# Changing a minibinder against a barstar domain

A tryptophan on a helix of the target offers its broad, flat ring to an approaching binder, with a second tryptophan and several aspartates nearby. The target is a barstar (barnase inhibitor) domain-containing protein from Brucellaceae.

Target sequence: MLPVYEIDCTGIENPDDLWRRYLSAVPAQDPESFGYTLDSFWDAVQWQGPGWPGECELVFRNTEALAQLKTRGGQPFLDAFRRLVADTDLVTIRLA

Starting binder sequence: SRLSPAELRAEFRRDMRAVFLFFAENFPGFSLEDADARGNEPNQVFNSIYQSRKRELRRLLAQ

All structures and outcomes here are computed rather than measured, with each change judged by how a model rates the predicted interface.

The 63-residue binder sets two helices against the target's Trp42 and Trp47, while the loop between them reaches the target's Asp39 and Thr71. Each mutant is made from the template, meaning the best design so far.

## Phe12Tyr and Phe20Asp

Can the binder's first helix become more polar? Its Phe12 rests on the target's Trp47, and its Phe20 lies against Trp42, Asp43 and Trp47. Together, Phe12Tyr and Phe20Asp score far below the template, and the binder has no reliable placement. Trading a ring for a carboxylate beside the target's Asp43 is a plausible cause, though the pair does not separate the changes.

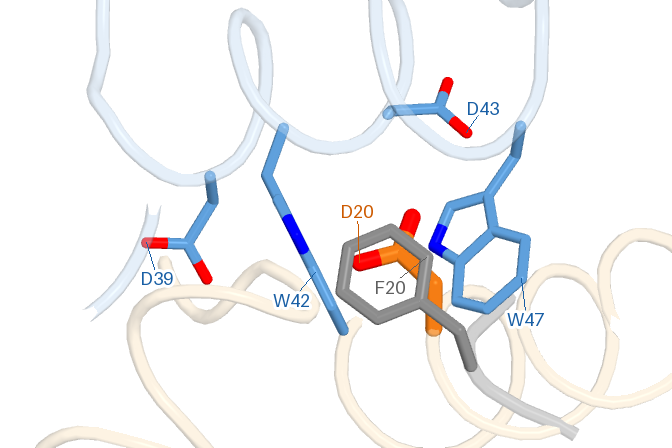
Phe20Asp overlaid on the earlier pose, with the old side chain gray, the new one orange, and target Asp39, Trp42, Asp43 and Trp47 blue. The close-ups each come from a single predicted structure, whose polar contacts are dashed; the text follows the consensus of the predictions, so the two can differ.

## Arg9Leu

What happens when Arg9, a first-helix binder residue with no lasting target contact, becomes leucine? The change is predicted to be strongly deleterious. The model no longer settles on a bound arrangement, and the contacts do not explain why.

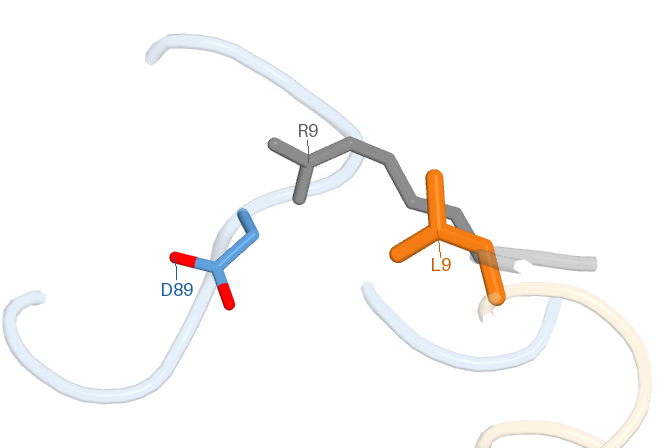
Arg9Leu, shown with the target's Asp89.

## Leu32Phe

How does a ring fare in the binder's loop? Leu32 touches the target's Asp39, Trp42 and Leu84, and its backbone hydrogen-bonds to Asp39 and Arg83. Leu32Phe scores below the template.

The phenylalanine keeps those bonds and reaches the target's Leu38 and Asp87. Elsewhere, however, binder Phe12 leaves Trp47 and binder Lys54 loses its salt bridge to Asp87, suggesting that the extra bulk shifts the helices.

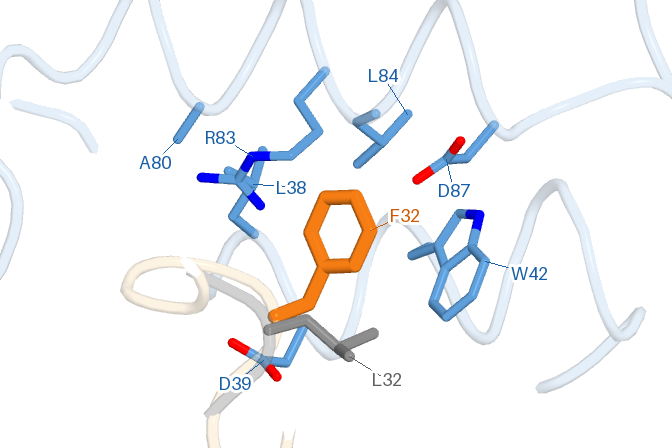
Leu32Phe among target Leu38, Asp39, Trp42, Arg83, Leu84 and Asp87.

## Arg13Trp

Binder Arg13, in the first helix, lies along the target's Trp47 and Leu90. Would tryptophan suit those hydrophobic neighbours? The mutant scores far below the template and cannot be placed with confidence. A rigid indole may not fit where a slender, flexible arginine does.

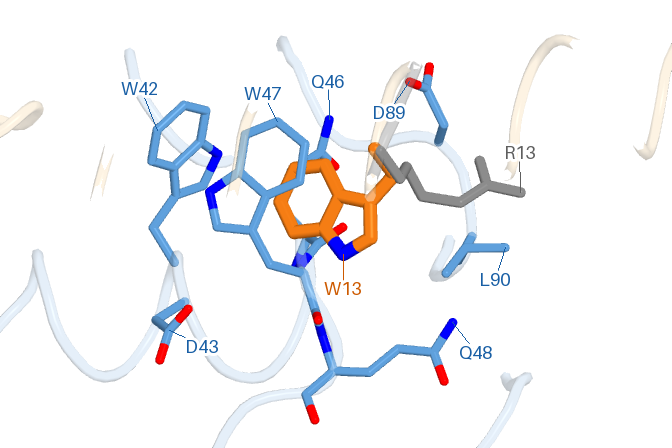
Arg13Trp overlaid on the earlier pose, near target Gln46, Trp47, Asp89 and Leu90.

## Tyr50Gln

In the binder's second helix, Tyr50 contacts the target's Trp42, Trp47 and Asp87, and hydrogen-bonds to Gln46 and Asp87. Can glutamine take over? Tyr50Gln is predicted to be highly deleterious, leaving the binding mode uncertain. Glutamine can still make hydrogen bonds, but it probably cannot replace the ring's surface and reach.

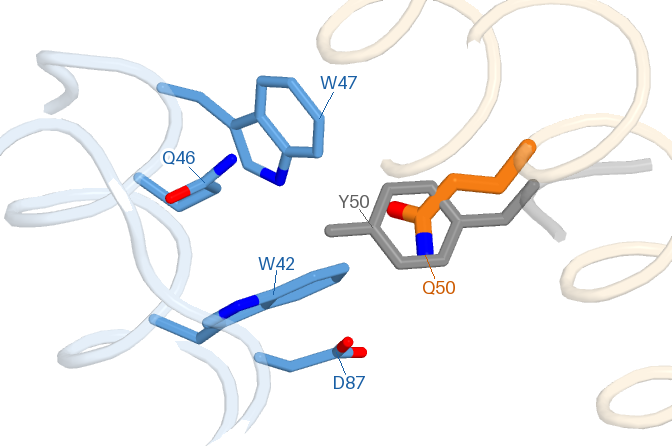
Tyr50Gln with target Trp42, Gln46, Trp47 and Asp87.

## Phe46Asp

Is there a place for aspartate where the second helix's Phe46 meets the target's Trp42? This mutant scores far below the template, and no dependable complex emerges. The change likely removes aromatic packing while pressing a charge against a nonpolar surface.

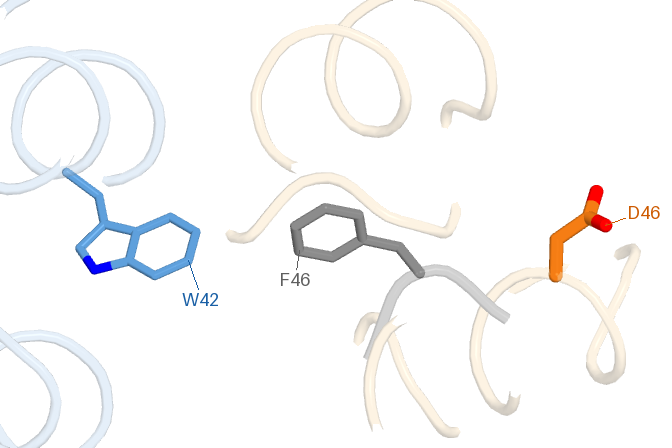
Phe46Asp overlaid on the earlier pose, beside target Trp42.

## Phe20Tyr and Tyr50Ile

Binder Phe20 and Tyr50 each touch the target's Trp42 and Trp47. What if the first gains a hydroxyl and the second becomes isoleucine? The combination is predicted to be deleterious, and its geometry is unresolved. Losing the ring at position 50 could be responsible, but so could the added hydroxyl.

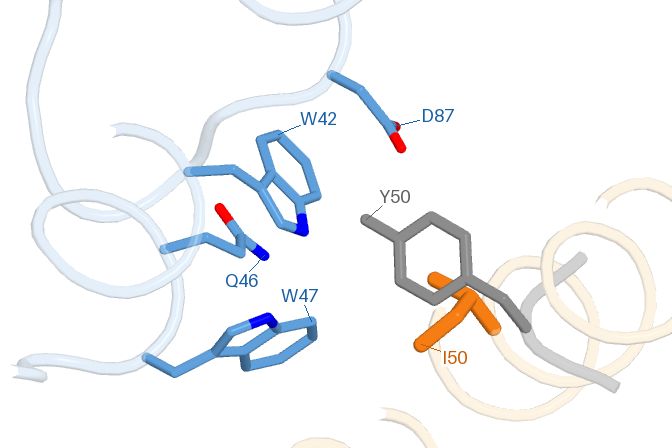
Tyr50Ile with target Trp42, Gln46, Trp47 and Asp87.

## Pro42Ala

Does it matter if binder Pro42, in the second helix and without steady target contact, becomes alanine? Pro42Ala scores below the template, which is still the starting design. The mutant's position on the target is unclear. Contacts offer no explanation, although proline's rigidity might help shape the binder.

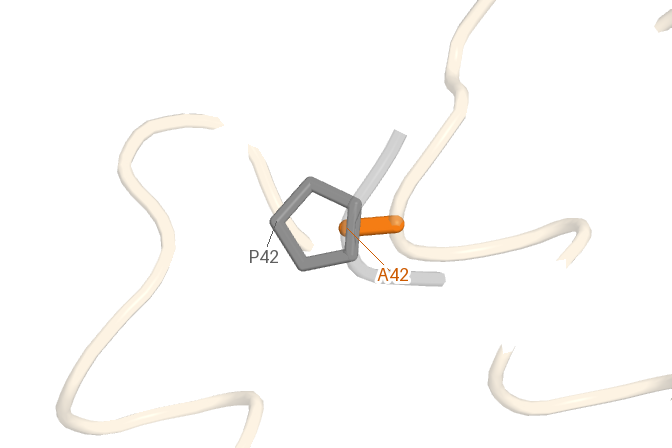
Pro42Ala, with no target residue close enough to draw.

## Phe12Tyr and Leu32Ile

What comes of pairing Phe12Tyr with Leu32Ile? Binder Phe12 sits on the target's Trp47, while Leu32 meets its Asp39, Trp42, Arg83 and Leu84. The mutant scores far above the template, and both changes are carried forward.

Tyr12 stays on Trp47. Ile32 keeps the packing against Asp39 and Trp42 and the backbone bond to Asp39, but gives up Arg83 and Leu84. These contacts do not readily explain the gain, and this pair alone cannot assign the credit.

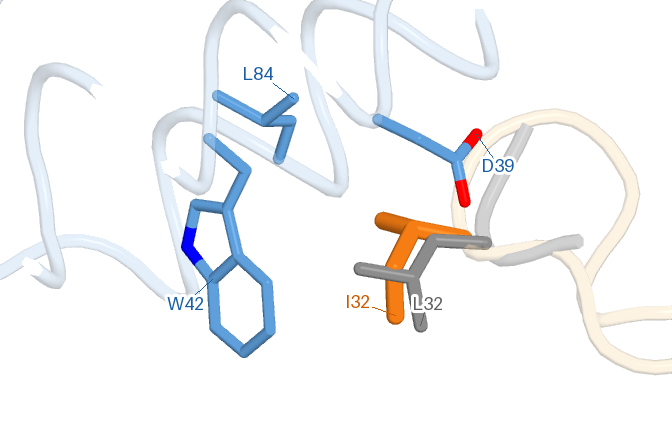
Leu32Ile with target Asp39, Trp42 and Leu84.

## Tyr50Trp

In the new template, binder Tyr50 lies against the target's Trp42 and Trp47 and hydrogen-bonds to the backbone of Asp87. How does a larger ring compare? Tyr50Trp is predicted to be beneficial and joins the template.

Trp50 presses against both tryptophans and Asp87, without the hydrogen bond. Its broader aromatic face seems to more than repay that loss.

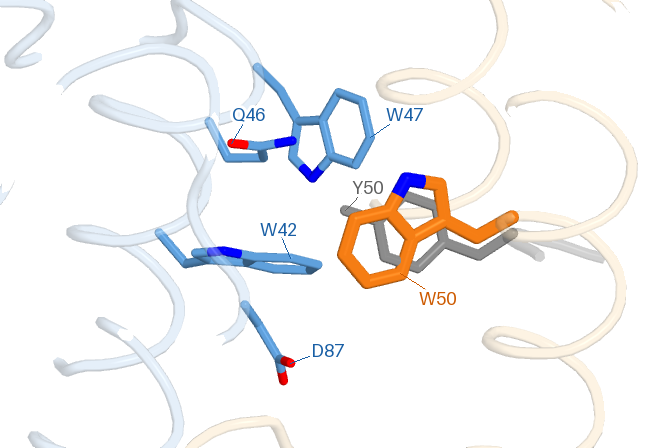
Tyr50Trp with target Trp42, Gln46, Trp47 and Asp87.

## Arg53Asn

Can asparagine replace Arg53, a second-helix binder residue with no persistent target partner? The mutant scores far below the template.

Asn53 has no partner either, but binder Tyr12 leaves the target's Trp47. The loop also rearranges: binder Glu33 moves from target Thr71 to Thr37, and binder Ser31 bonds to Asp39. Asparagine is a poor helix former, which might underlie these indirect effects.

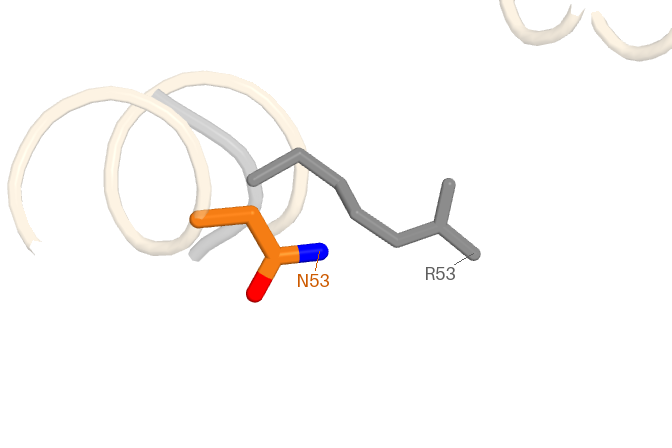
Arg53Asn, with the old binder overlaid on the new pose and no target residue near enough to draw.

## Glu25Lys

Glu25, in the binder's first helix, makes no regular contact with the target. What does reversing its charge do? Glu25Lys is predicted to be deleterious. The lysine finds no target partner, and binder Arg13 loses the salt bridge it makes to target Asp89 in the template. How the two are linked is unclear.

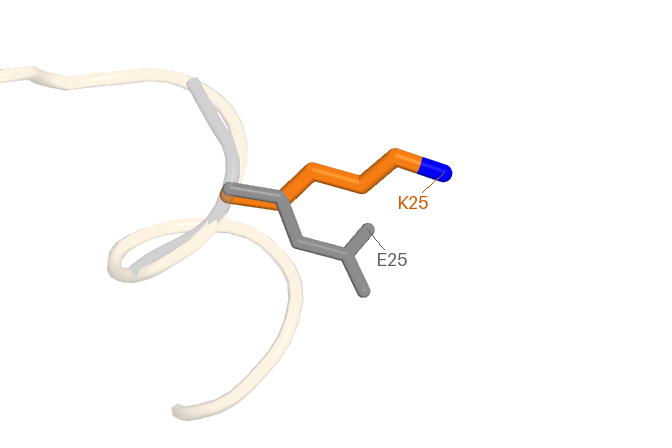
Glu25Lys, with no target residue in drawing range.

## Arg38Pro and Gln51Arg

Neither Arg38 in the binder's loop nor Gln51 in its second helix steadily touches the target. What if they become proline and arginine, respectively? The pair is predicted to be about neutral and is not kept. Neither new residue engages the target, which fits the outcome, though opposing effects could also cancel.

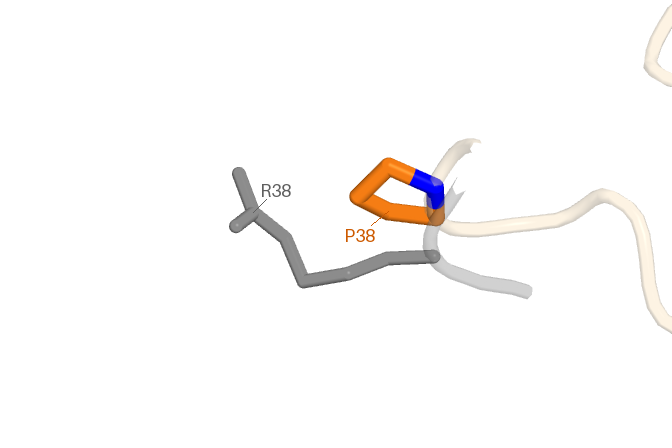
Arg38Pro, with no target residue near enough to show.

## Leu60Arg

Would arginine suit the end of the binder's second helix, where Leu60 has no stable target contact? Leu60Arg scores far below the template. Arg60 also stays off the target, yet target Asp39 loses its hydrogen bond to the backbone of binder Glu33 and gains one to binder Ser31. The leucine may support the binder's own fold.

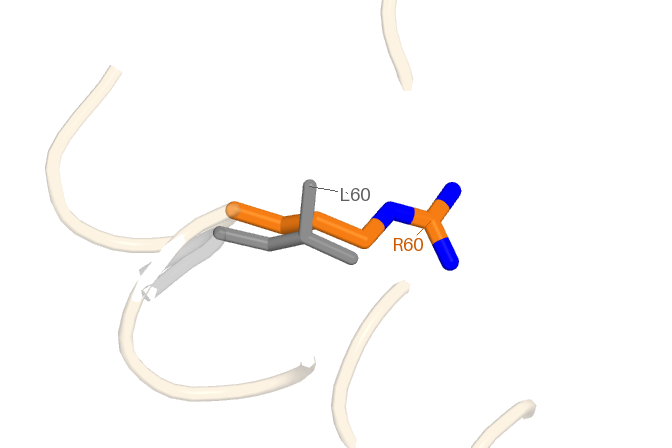
Leu60Arg, with no target residue close enough to include.

## Phe46Thr

Can a small, uncharged side chain stand in for binder Phe46 against the target's Trp42? Phe46Thr is predicted to be strongly deleterious, with no trustworthy bound structure. Since threonine and aspartate both fare badly here, the missing ring is a likelier explanation than charge alone.

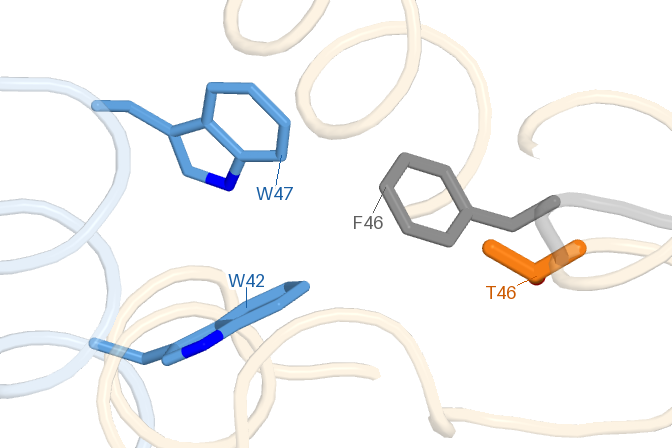
Phe46Thr overlaid on the earlier pose, with target Trp42 and Trp47.

## Asp34Glu and Phe46Val

The binder's loop residue Asp34 hydrogen-bonds to the target's Thr71 and the backbone of Gly73, while Phe46 leans on Trp42. How do Asp34Glu and Phe46Val fare together? They score far below the template, and the binder's placement becomes doubtful. Valine may be too small to cover Trp42, and glutamate may overshoot its partners, but the effects cannot be separated.

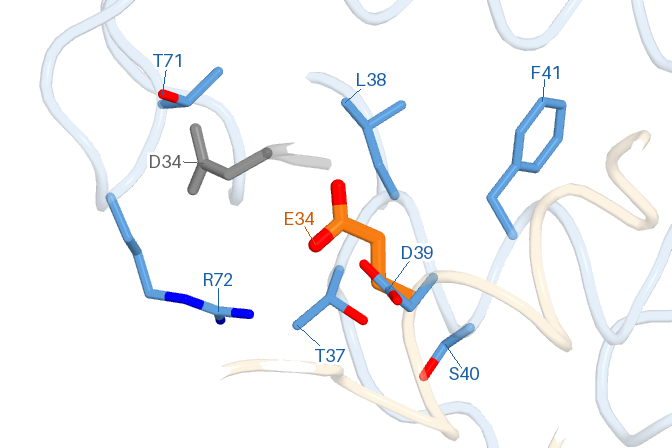
Asp34Glu overlaid on the earlier pose, near target Leu38, Asp39, Thr71 and Arg72.

## Trp50Met

Binder Trp50 spans the target's Trp42, Trp47 and Asp87. Does a flexible hydrophobic chain serve as well? Trp50Met is predicted to be highly deleterious.

Methionine reaches both tryptophans but not Asp87. The binder's loop also shifts, gaining contacts through Ser31 and Ile32 while Glu33 and Asp34 lose their hydrogen bonds to target Asp39 and Gly73, respectively. Taken with the other variants here, this suggests a preference for a large, rigid ring.

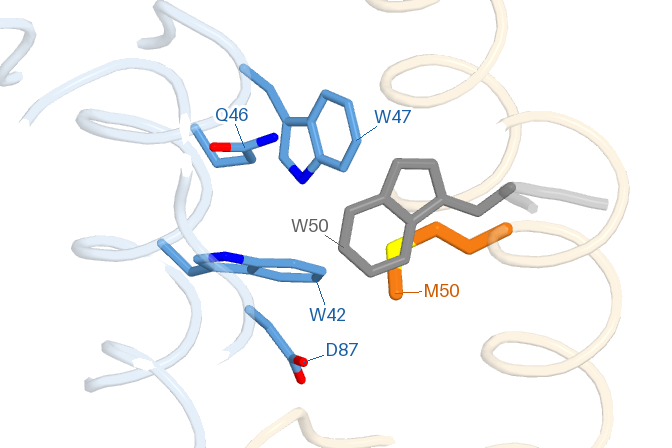
Trp50Met with target Trp42, Gln46, Trp47 and Asp87.

## Ile32Val and Phe46Tyr

Binder Ile32 contacts the target's Asp39 and Trp42, and binder Phe46 shares that tryptophan. Are their close relatives, valine and tyrosine, interchangeable with them? The mutant scores far below the template and yields no convincing complex. A lost methyl group, an added hydroxyl or both may disturb the fit around Trp42.

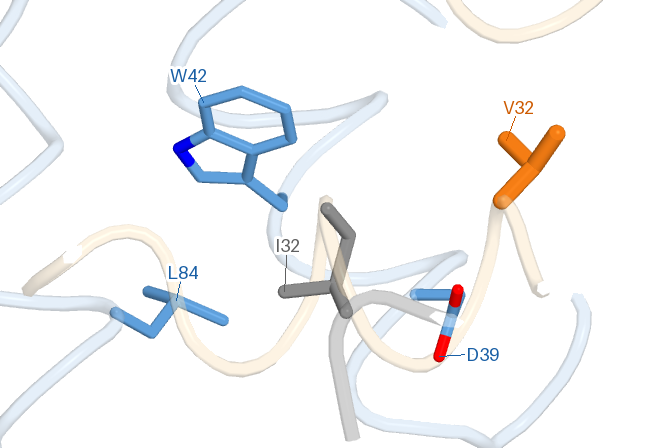
Ile32Val overlaid on the earlier pose, with target Asp39, Trp42 and Leu84.

## Tyr12Phe

What if binder Tyr12, resting on the target's Trp47, returns to phenylalanine? The reversal is predicted to be strongly deleterious. Phe12 has no steady hold on the target, and binder Arg13 loses its salt bridge to Asp89.

This isolates the hydroxyl as important in this template. It makes no steady hydrogen bond to the target, so it may act by positioning the first helix. The separate contribution of Leu32Ile remains unknown.

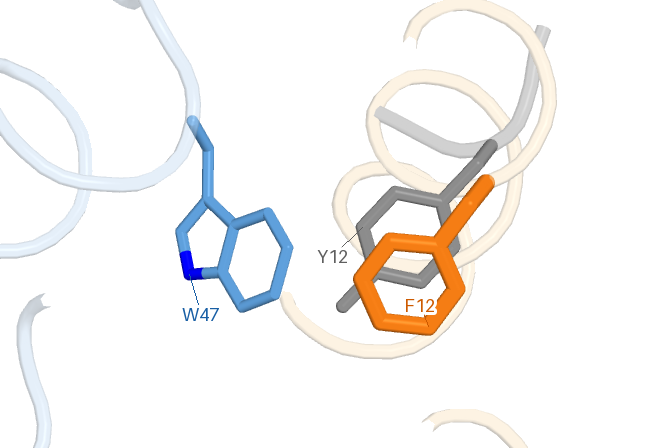
Tyr12Phe beside target Trp47.

## The design with Phe12Tyr, Leu32Ile and Tyr50Trp

The best design overall carries these three changes. It scores far above the starting binder, and its interface is predicted with confidence.

Final sequence: SRLSPAELRAEYRRDMRAVFLFFAENFPGFSIEDADARGNEPNQVFNSIWQSRKRELRRLLAQ

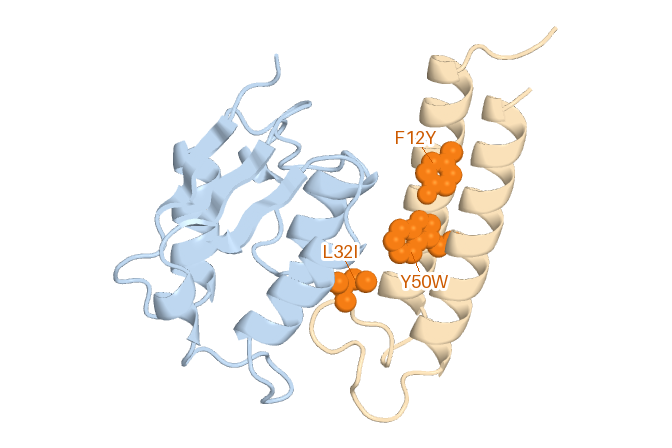
The whole final complex, with the target pale blue, the binder pale orange, and the side chains that differ from the start as orange spheres.

## What this target wants from a binder

The predictions favor aromatic side chains around the target's Trp42 and Trp47: tyrosine at binder position 12, phenylalanine at 20 and 46, and tryptophan ahead of tyrosine at 50. Binder Met16 and Arg13 add packing against Trp47. At position 32 they favor a medium-sized aliphatic residue, with isoleucine in the best design, although the evidence for both Ile32 and Phe20 comes from paired changes.

Polar contacts surround this core in the model. Binder Arg13, Arg17 and Asp36 form salt bridges with target Asp89, Asp43 and Arg83, respectively. The binder's backbone at 32 and 33 hydrogen-bonds to target Asp39, and its Asp34 bonds to target Thr71 and Gly73.

The predictions disfavor small or polar replacements at 46, nonaromatic ones at 50, and bulky rings at 13 or 32. They also favor keeping binder Arg9, Glu25, Pro42, Arg53 and Leu60, since a residue with no steady target contact is not necessarily free to change.